# Mutating a minibinder against a Wzt C-terminal domain

The target was a Wzt C-terminal domain-containing protein from the Terrabacteria group, and the binder was a 92-residue miniprotein.

Target sequence: MPEIEYAFLADAADARPGQKFSVLGGGVTRLGGPTFPLRHPHLALVVGLAVSPEEVGSEMELRFTVLTPSGTDMANAQATIVAGGRDGNRDSVLTFALDLWNLSFPEPGDYVIRIVIDGEERKRLALVVEKRDAPARRGARARSAPVTPPFPPTTGQA

Starting binder: DFRLGVAFLLEGLDSLPVDLDISFAPGALALDDPFRPGDEFDVFLEPDAGPDSRVDVEARIFLDDDGRVRVRLRVDLENVPSLTIPFQRRPR

Predicted starting complex, target first:
Amino acid sequence: MPEIEYAFLADAADARPGQKFSVLGGGVTRLGGPTFPLRHPHLALVVGLAVSPEEVGSEMELRFTVLTPSGTDMANAQATIVAGGRDGNRDSVLTFALDLWNLSFPEPGDYVIRIVIDGEERKRLALVVEKRDAPARRGARARSAPVTPPFPPTTGQA
Amino acid sequence: DFRLGVAFLLEGLDSLPVDLDISFAPGALALDDPFRPGDEFDVFLEPDAGPDSRVDVEARIFLDDDGRVRVRLRVDLENVPSLTIPFQRRPR
Repeated sequence: MPEIEYAFLADAADARPGQKFSVLGGGVTRLGGPTFPLRHPHLALVVGLAVSPEEVGSEMELRFTVLTPSGTDMANAQATIVAGGRDGNRDSVLTFALDLWNLSFPEPGDYVIRIVIDGEERKRLALVVEKRDAPARRGARARSAPVTPPFPPTTGQA
Repeated sequence: DFRLGVAFLLEGLDSLPVDLDISFAPGALALDDPFRPGDEFDVFLEPDAGPDSRVDVEARIFLDDDGRVRVRLRVDLENVPSLTIPFQRRPR
């Protein structure tokens, strides 16, 4: 069975031919906003699997389940993967990323992303979604003490 | 407008047939125009691919009997590290 080398949430994930896998804003563990359901524009799930030579050419089944704080299945993804390779004598790493736009989180609380490989749960990712107060209104700040003085002028920079 | 991004890094691997089945609970996608039964979508692909690359994608998106938005993909990639799949709803 493949082993999980890494698993995490990020703002975005991408790969280009001939380059390493790129992650923007990796290690997401908290989201927040003033209103619910909370719309989040872009979230990526990134999983790296160690694939042994014996597993190349075999079918692997991955399942990712996003559970709400109340235990509801908010989103579910099943991937069936057959990895083909030319160098069958060494372990390989398959990085799989799933980018989702416009997720809507119905309530604040502790969300869980379950990761199941070939029917066996291997990992849970925690995601805390918080209700946060709206930023202070602009007019209210203008009536109070002055904002922090401007930073010193930038020296030696364009 | 609905998008799905799938990315792979293949170290020591050169091909990756993937079947992907994704579903979302009602309200789990913040869409301006919610899905309705019978909606049809076009899939437009612009793979970030080099000259030795191959992309074969079959995709559909629909509401299932439980009211979940469901995406089914069959992807067969060769030397293509990432793919963004935009779905555009056809006018009724």

The site centered on two target strands. The binder's first strand paired backbone to backbone with the target's Thr95 to Asp99, and its second with Asn76 to Thr80. A binder loop reached the target's Met74, Asn102 and Ser104, while the binder's sixth strand lay near the target's Ala15.

Every structure and mutation effect here was inferred from computer predictions, and none was measured. Mutations always refer to the binder, and each round was built on and compared with the best design so far, the current lead.

Round 1 tested p.Glu11Leu + p.Asp19Gln. Glu11 had grazed the target's Lys20 and Val93, and Asp19 had paired with target Thr80 through its backbone. Predicted affinity turned out lower. Gln19 kept that pairing and Leu11 made only glancing contacts, while binder Ser82 lost hydrogen bonds to the target's Asp14 and Ala15. The extra hydrophobic side chain apparently found little to pack against.

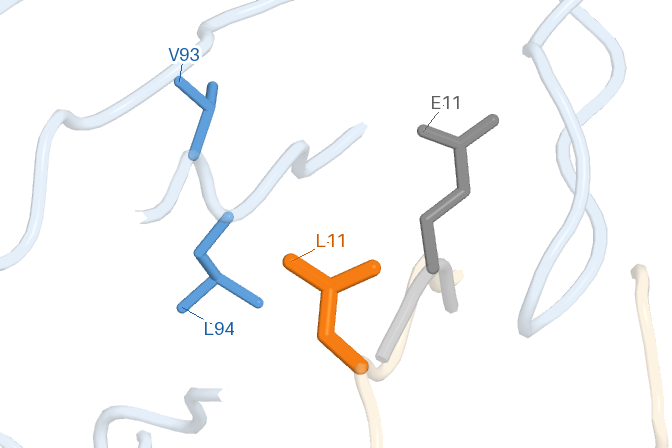
Close-up of p.Glu11Leu near target Val93 and Leu94, with the old binder laid onto the new pose, the old side chain gray, the new one orange and target residues blue. Each close-up shows one of several predicted models, with close polar atoms joined by dashes; the text follows the consensus of the predictions, so the two can differ.

Round 2 tried p.Leu9Asp + p.Leu29Asn. Leu9 had rested on target Phe21 and paired with Thr95, while Leu29 had skimmed the target's Trp101 to Ser104. In the model, these mutations left the binder far worse at binding. No reliable pose emerged. A carboxylate against an aromatic face was a plausible liability, though Asn29 could also have contributed.

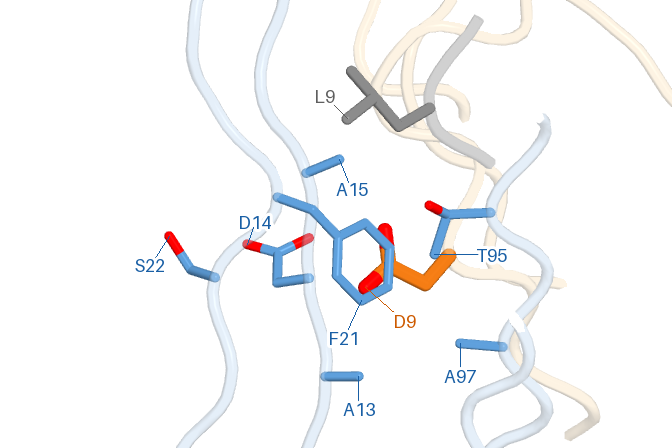
p.Leu9Asp laid onto the earlier pose, near target Phe21 and Thr95.

Round 3 introduced p.Arg3Glu + p.Asp21Asn. Arg3 had lain against target Trp101, and Asp21 had made a backbone bond with target Gln78. The calculations indicated that the pair strongly disfavored complex formation. With no dependable pose, the cause stayed uncertain, although glutamate would lack arginine's attraction to a tryptophan ring.

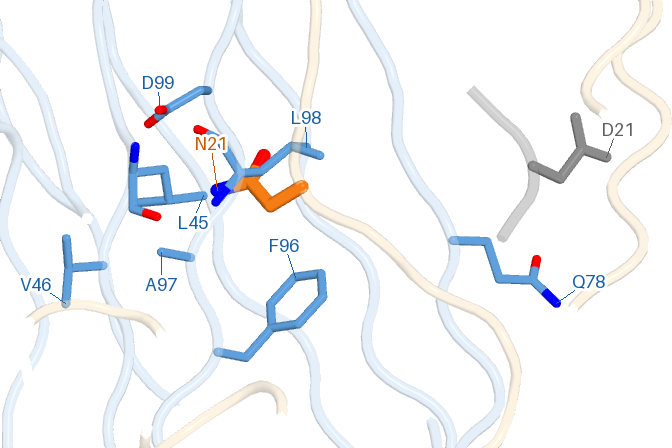
p.Asp21Asn laid onto the earlier pose, with target residues including Gln78 and Leu98.

Round 4 combined p.Glu11Asp + p.Leu83Asp. Glu11 had only brushed the target, and Leu83 had no consistent contact. Predicted binding improved, and this became the current lead. Asp11 paired with and packed against target Val93, Asp83 met target Pro17, and binder Gly12 bonded to target Ser92. Longer strand pairing may have helped, but neither mutation was tested alone.

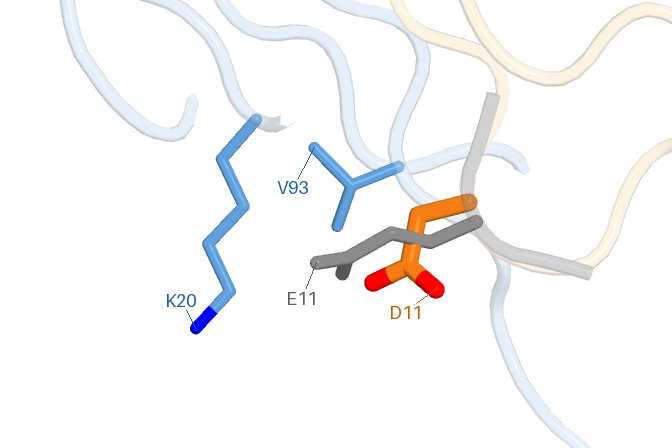
p.Glu11Asp beside target Lys20 and Val93.

Round 5 tested p.Pro17Ile + p.Phe87Ile. Binder Pro17 had touched target Val82 and shared a backbone bond with it, while Phe87 had no steady contact. Computed affinity came out higher, so both mutations were carried forward. Ile17 kept the bond, Ile87 stayed off the interface, and binder Arg3 and Ser15 gained bonds to the backbone of target Trp101 and Gly84, respectively. Replacing proline, which lacks an amide hydrogen, may have made the strand more regular.

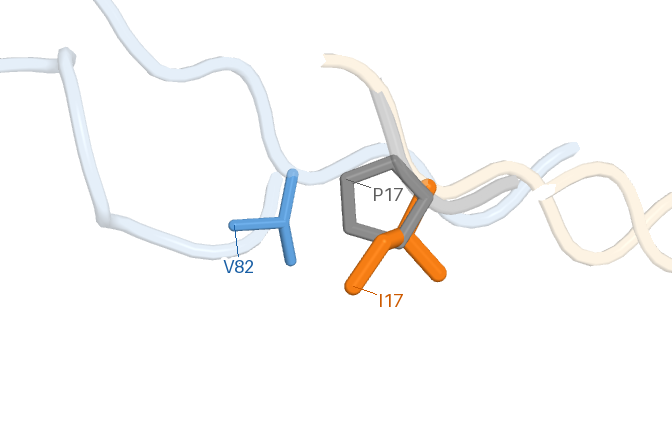
p.Pro17Ile beside target Val82.

Round 6 brought p.Asp19Ser + p.Ala28His + p.Leu29Ile. Asp19 had paired with target Thr80, Ala28 had touched target Met74 and bonded to Ser104, and Leu29 had made little contact. The modelled binder appeared worse at binding. Ser19 kept its pairing and His28 also reached target Pro106, but binder Arg68 lost its salt bridge to target Asp73. The larger loop residue may have disturbed its surroundings.

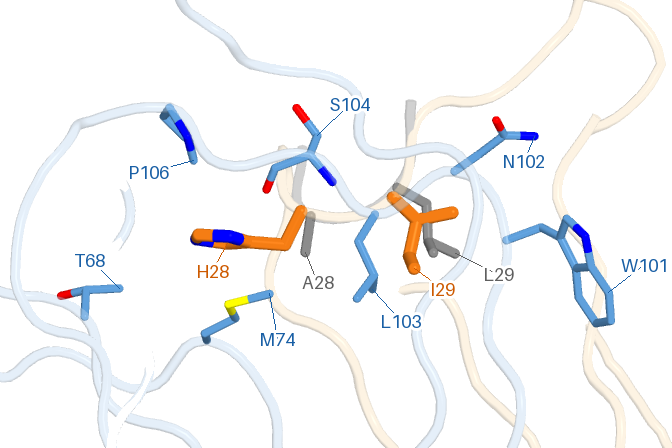
p.Ala28His + p.Leu29Ile near target Met74, Ser104 and Pro106.

Round 7 tried p.Asp14Ser + p.Ser23Pro. Binder Asp14 had formed a backbone bond with target Gly84 and a salt bridge with Arg86, while Ser23 had paired with target Asn76. By calculation, complex formation was heavily disfavored. The model could not settle on a pose. Serine removed the bridging charge and proline removed a backbone donor from a paired strand, and either could have mattered.

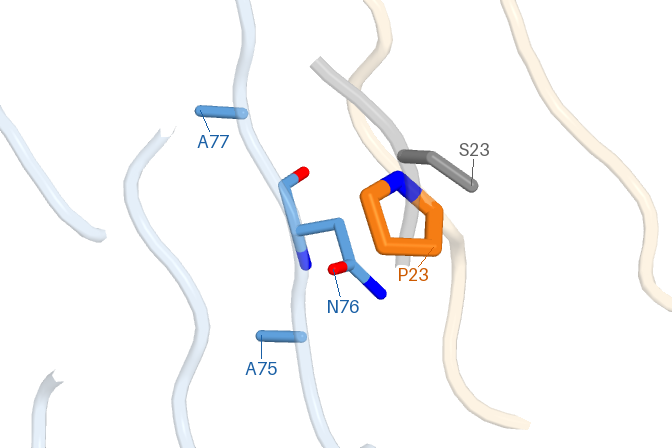
p.Ser23Pro beside target Ala75, Asn76 and Ala77.

Round 8 combined p.Ala7Gly + p.Ile17Phe. Ala7 had nestled against the target's Asp14 and Phe21 and paired with Ala97, while Ile17 had paired with target Val82. Predicted binding worsened. Both pairings survived, but Gly7 offered no packing, and binder Arg3 lost its backbone bond to target Trp101. Glycine's flexibility may have loosened the first strand.

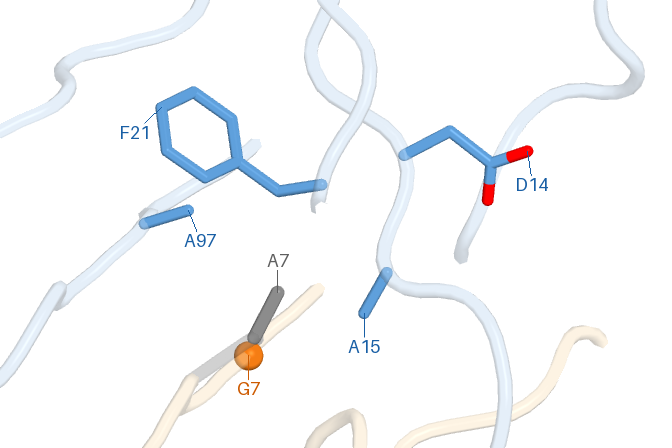
p.Ala7Gly near target Asp14, Phe21 and Ala97.

Round 9 introduced p.Arg3Tyr + p.Asp11Ser + p.Glu46Thr. Arg3 and Asp11 had each bonded to and packed against a target residue, Trp101 and Val93 respectively, and Glu46 had touched target Pro17. Expected affinity turned out lower. Ser11 preserved its contacts, but Tyr3 kept only the packing and Thr46 no longer reached the target. These peripheral losses may have added up.

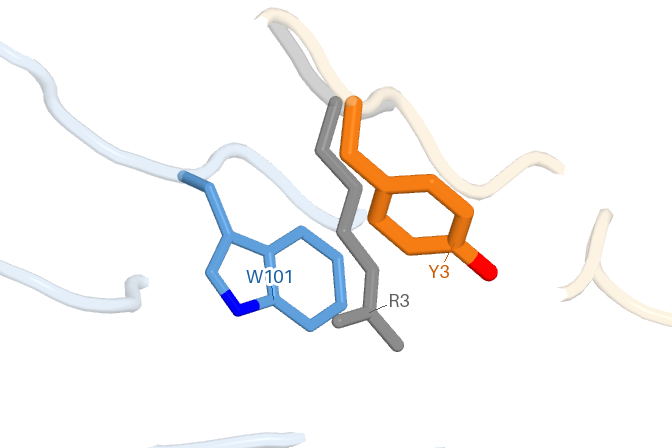
p.Arg3Tyr beside target Trp101.

Round 10 tested p.Leu9Ala + p.Ile17Glu. Leu9 had contacted the target's Phe21 and Thr95, and Ile17 the backbone of its Val82. In the model, the binder was about as good at binding as before, and the current lead stayed. Ala9 still touched Phe21, and both backbone pairings held. A small nonpolar side chain seemed sufficient at position 9, and position 17 seemed to accept a charge.

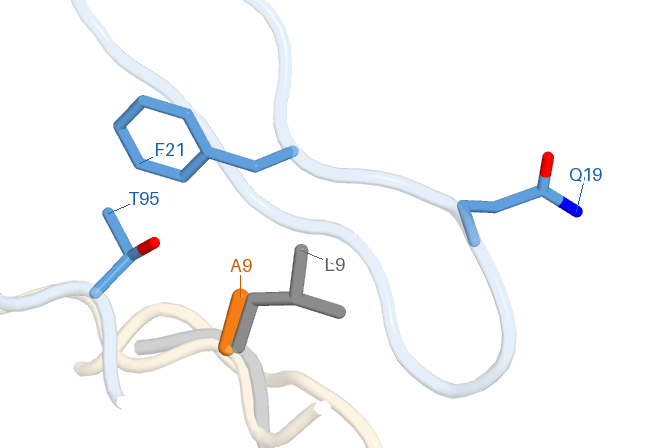
p.Leu9Ala near target Gln19, Phe21 and Thr95.

Round 11 tried p.Asp19Ser + p.Leu20Ile. Asp19 had paired with target Thr80, and Leu20 had packed against the target's Ala79 and Phe96. The calculations indicated that complex formation was much less favorable. The pose shifted, and although Ser19 stayed paired, Ile20 only grazed the target's Gln78 and Ala79. Isoleucine branches closer to the backbone and may have fitted poorly where leucine had reached Phe96.

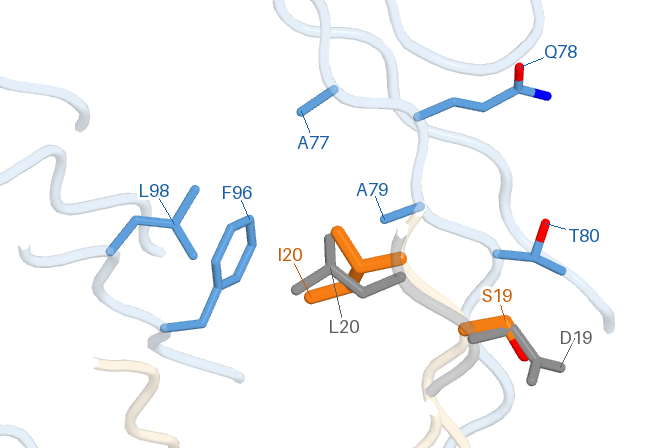
p.Asp19Ser + p.Leu20Ile near target Ala79, Thr80 and Phe96.

Round 12 brought p.Phe8Leu + p.Asp14Thr. Phe8 had lightly touched the target's Ala15, Phe21 and Thr95, while binder Asp14 had engaged target Gly84 and Arg86. Modelled binding weakened. Leu8 packed on target Phe96 and Thr14 kept the Gly84 bond, but the salt bridge was gone. As in round 7, losing the negative charge beside Arg86 was one possible cost.

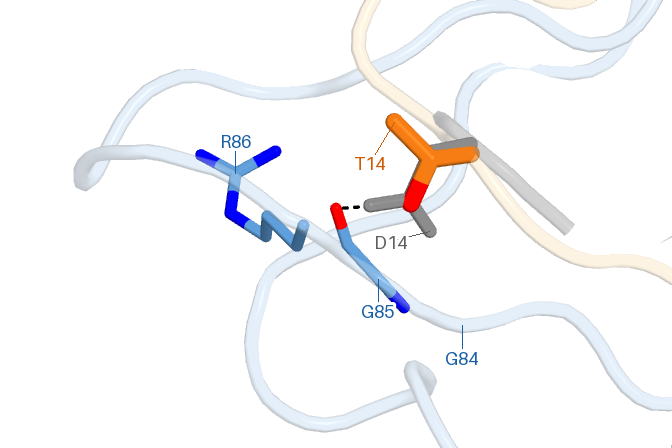
p.Asp14Thr beside target Gly84, Gly85 and Arg86.

Round 13 combined p.Phe8Asn + p.Leu29Tyr, at two positions that had only skimmed the target, near its Phe21 and Asn102 respectively. Predicted affinity proved far lower. Asn8 bonded to the backbone of the target's Gln19 and Lys20, and Tyr29 remained marginal. The pose moved and the first strand slipped by two residues, pairing binder Gly5 with target Ala97 instead of Asp99. Phenylalanine may have helped hold the strand in register.

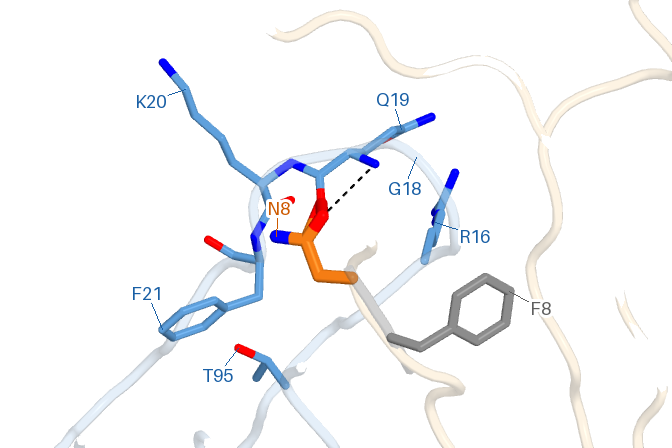
p.Phe8Asn near target Gln19, Lys20 and Phe21, with the old binder laid onto the new pose.

Round 14 tested p.Ile17Met + p.Glu46Met. Ile17 had paired with target Val82, and Glu46 had rested on target Pro17. The model left this variant worse at binding. Both methionines kept those contacts, so the mutated sites offered no explanation. Elsewhere, binder Arg3 lost its backbone bond and Ala7 its packing.

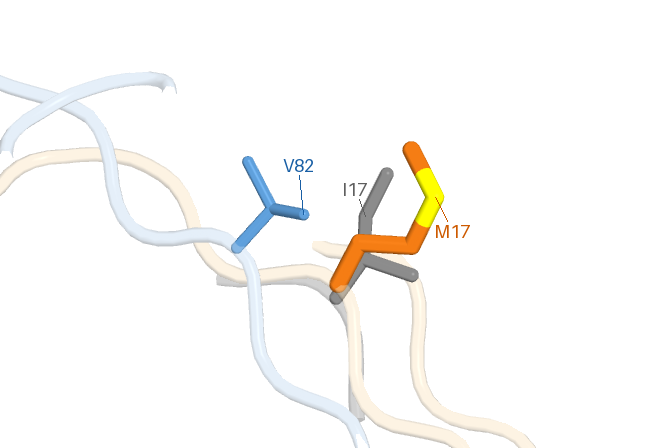
p.Ile17Met beside target Val82.

Round 15 introduced p.Ala7Met + p.Leu9Lys + p.Ala30Gln. Ala7 and Leu9 had both touched target Phe21 from the paired first strand, and Ala30 had contacted the target's Arg39 and Asn102. Our calculations indicated that the trio disfavored complex formation. Gln30 changed little, while Met7 spread onto the target's Ala13 and Ala15, and Lys9 onto its Gln19 and Lys20. Binder Arg3 again lost its backbone bond, so the longer side chains may have crowded the strand.

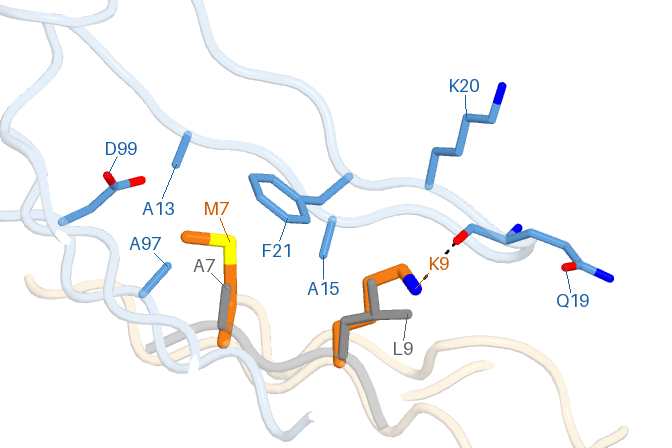
p.Ala7Met + p.Leu9Lys among target Ala15, Gln19, Phe21 and Ala97.

Round 16 tried p.Asp1Gly + p.Ala28Thr. The backbone of Asp1 had bonded to target Asn102, and Ala28 had contacted the target's Met74 and Ser104. Computed binding declined. Gly1 kept its bond, and Thr28 added a hydrogen bond to Met74 and packing on target Leu103, but binder Gly27 lost its bond to Ser104. As with histidine, a bigger residue at position 28 may have strained the loop.

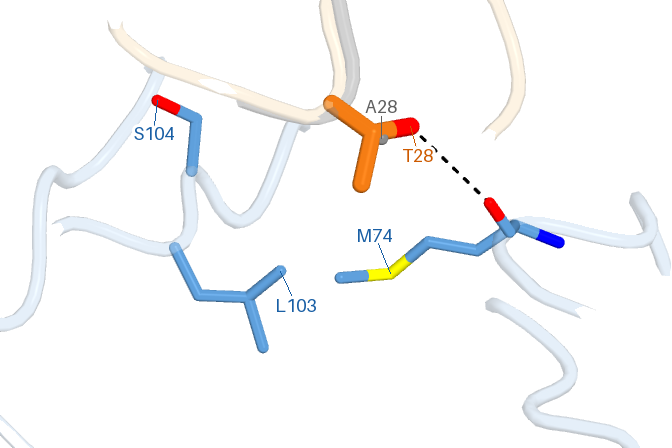
p.Ala28Thr near target Met74, Leu103 and Ser104.

Round 17 combined p.Ile17Arg + p.Asp83Leu + p.Pro86Glu. Ile17 had paired with target Val82, Asp83 had touched target Pro17, and Pro86 had no lasting contact. Predicted affinity turned out higher, making this the current lead. Arg17 kept the pairing, the restored Leu83 brushed target Ala15, and Glu86 stayed off the interface. Binder Val6 and Phe8 regained packing on target Leu98 and Phe96, respectively. Both contacts had also appeared in less favored variants, so they did not fully explain the gain.

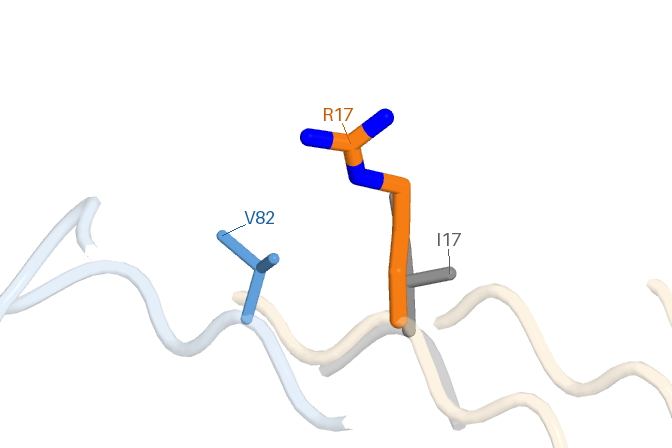
p.Ile17Arg beside target Val82.

Round 18 tested p.Phe8Glu + p.Leu29Ile. Phe8 had packed against target Phe96, and Leu29 had skimmed the target's Trp101 to Ser104. In the model, the pair left the binder worse at binding. Both new residues made only slight contact, and binder Val6 lost its packing on target Leu98. A charge probably suited this hydrophobic patch poorly.

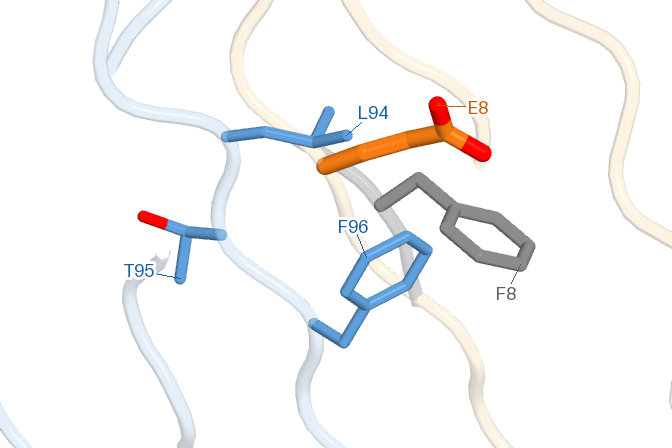
p.Phe8Glu near target Leu94, Thr95 and Phe96.

The best design overall came from round 17 and differed from the start by p.Glu11Asp + p.Pro17Arg + p.Pro86Glu + p.Phe87Ile. It was predicted to bind far better than the starting binder, with a confidently modelled interface.

Final binder: DFRLGVAFLLDGLDSLRVDLDISFAPGALALDDPFRPGDEFDVFLEPDAGPDSRVDVEARIFLDDDGRVRVRLRVDLENVPSLTIEIQRRPR

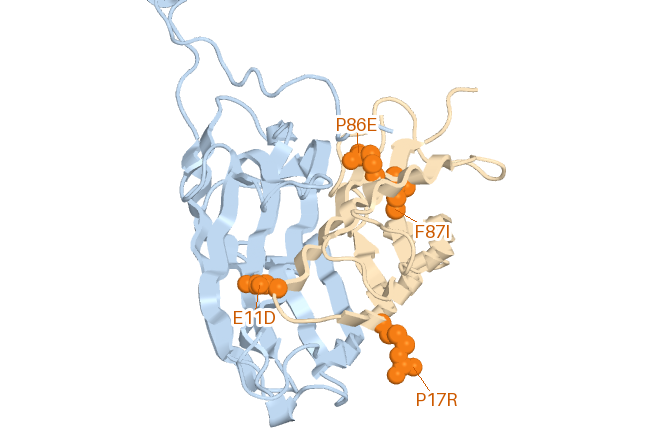
The whole final complex, with the target pale blue, the binder pale orange and side chains that differ from the start shown as orange spheres.

The predictions favored a binder that paired with both target strands, Val93 to Asp99 and Asn76 to Gly84, and filled the space between them with hydrophobic side chains. Binder Val6, Phe8 and Leu20 met target Phe96, binder Leu10, Leu13 and Leu16 met target Leu94, and binder Phe24 met the target's Leu100 and Leu103.

Around that core, the model favored alanine at binder positions 7 and 28, a nonpolar residue at 9 against target Phe21, arginine at 3 on target Trp101, and aspartate at 11 and 14, near target Val93 and Arg86 respectively. Binder position 17 bonded through its backbone and accepted either charge.

The changes to avoid, by these predictions, were polar residues at binder position 8, charges at 9, isoleucine at 20, proline at 23, and glycine or extra bulk at 7. Every variant that replaced binder Asp19 or Leu29 also fared worse, for reasons their contacts left unclear. Since mutations always came in groups, each of these preferences remained an inference.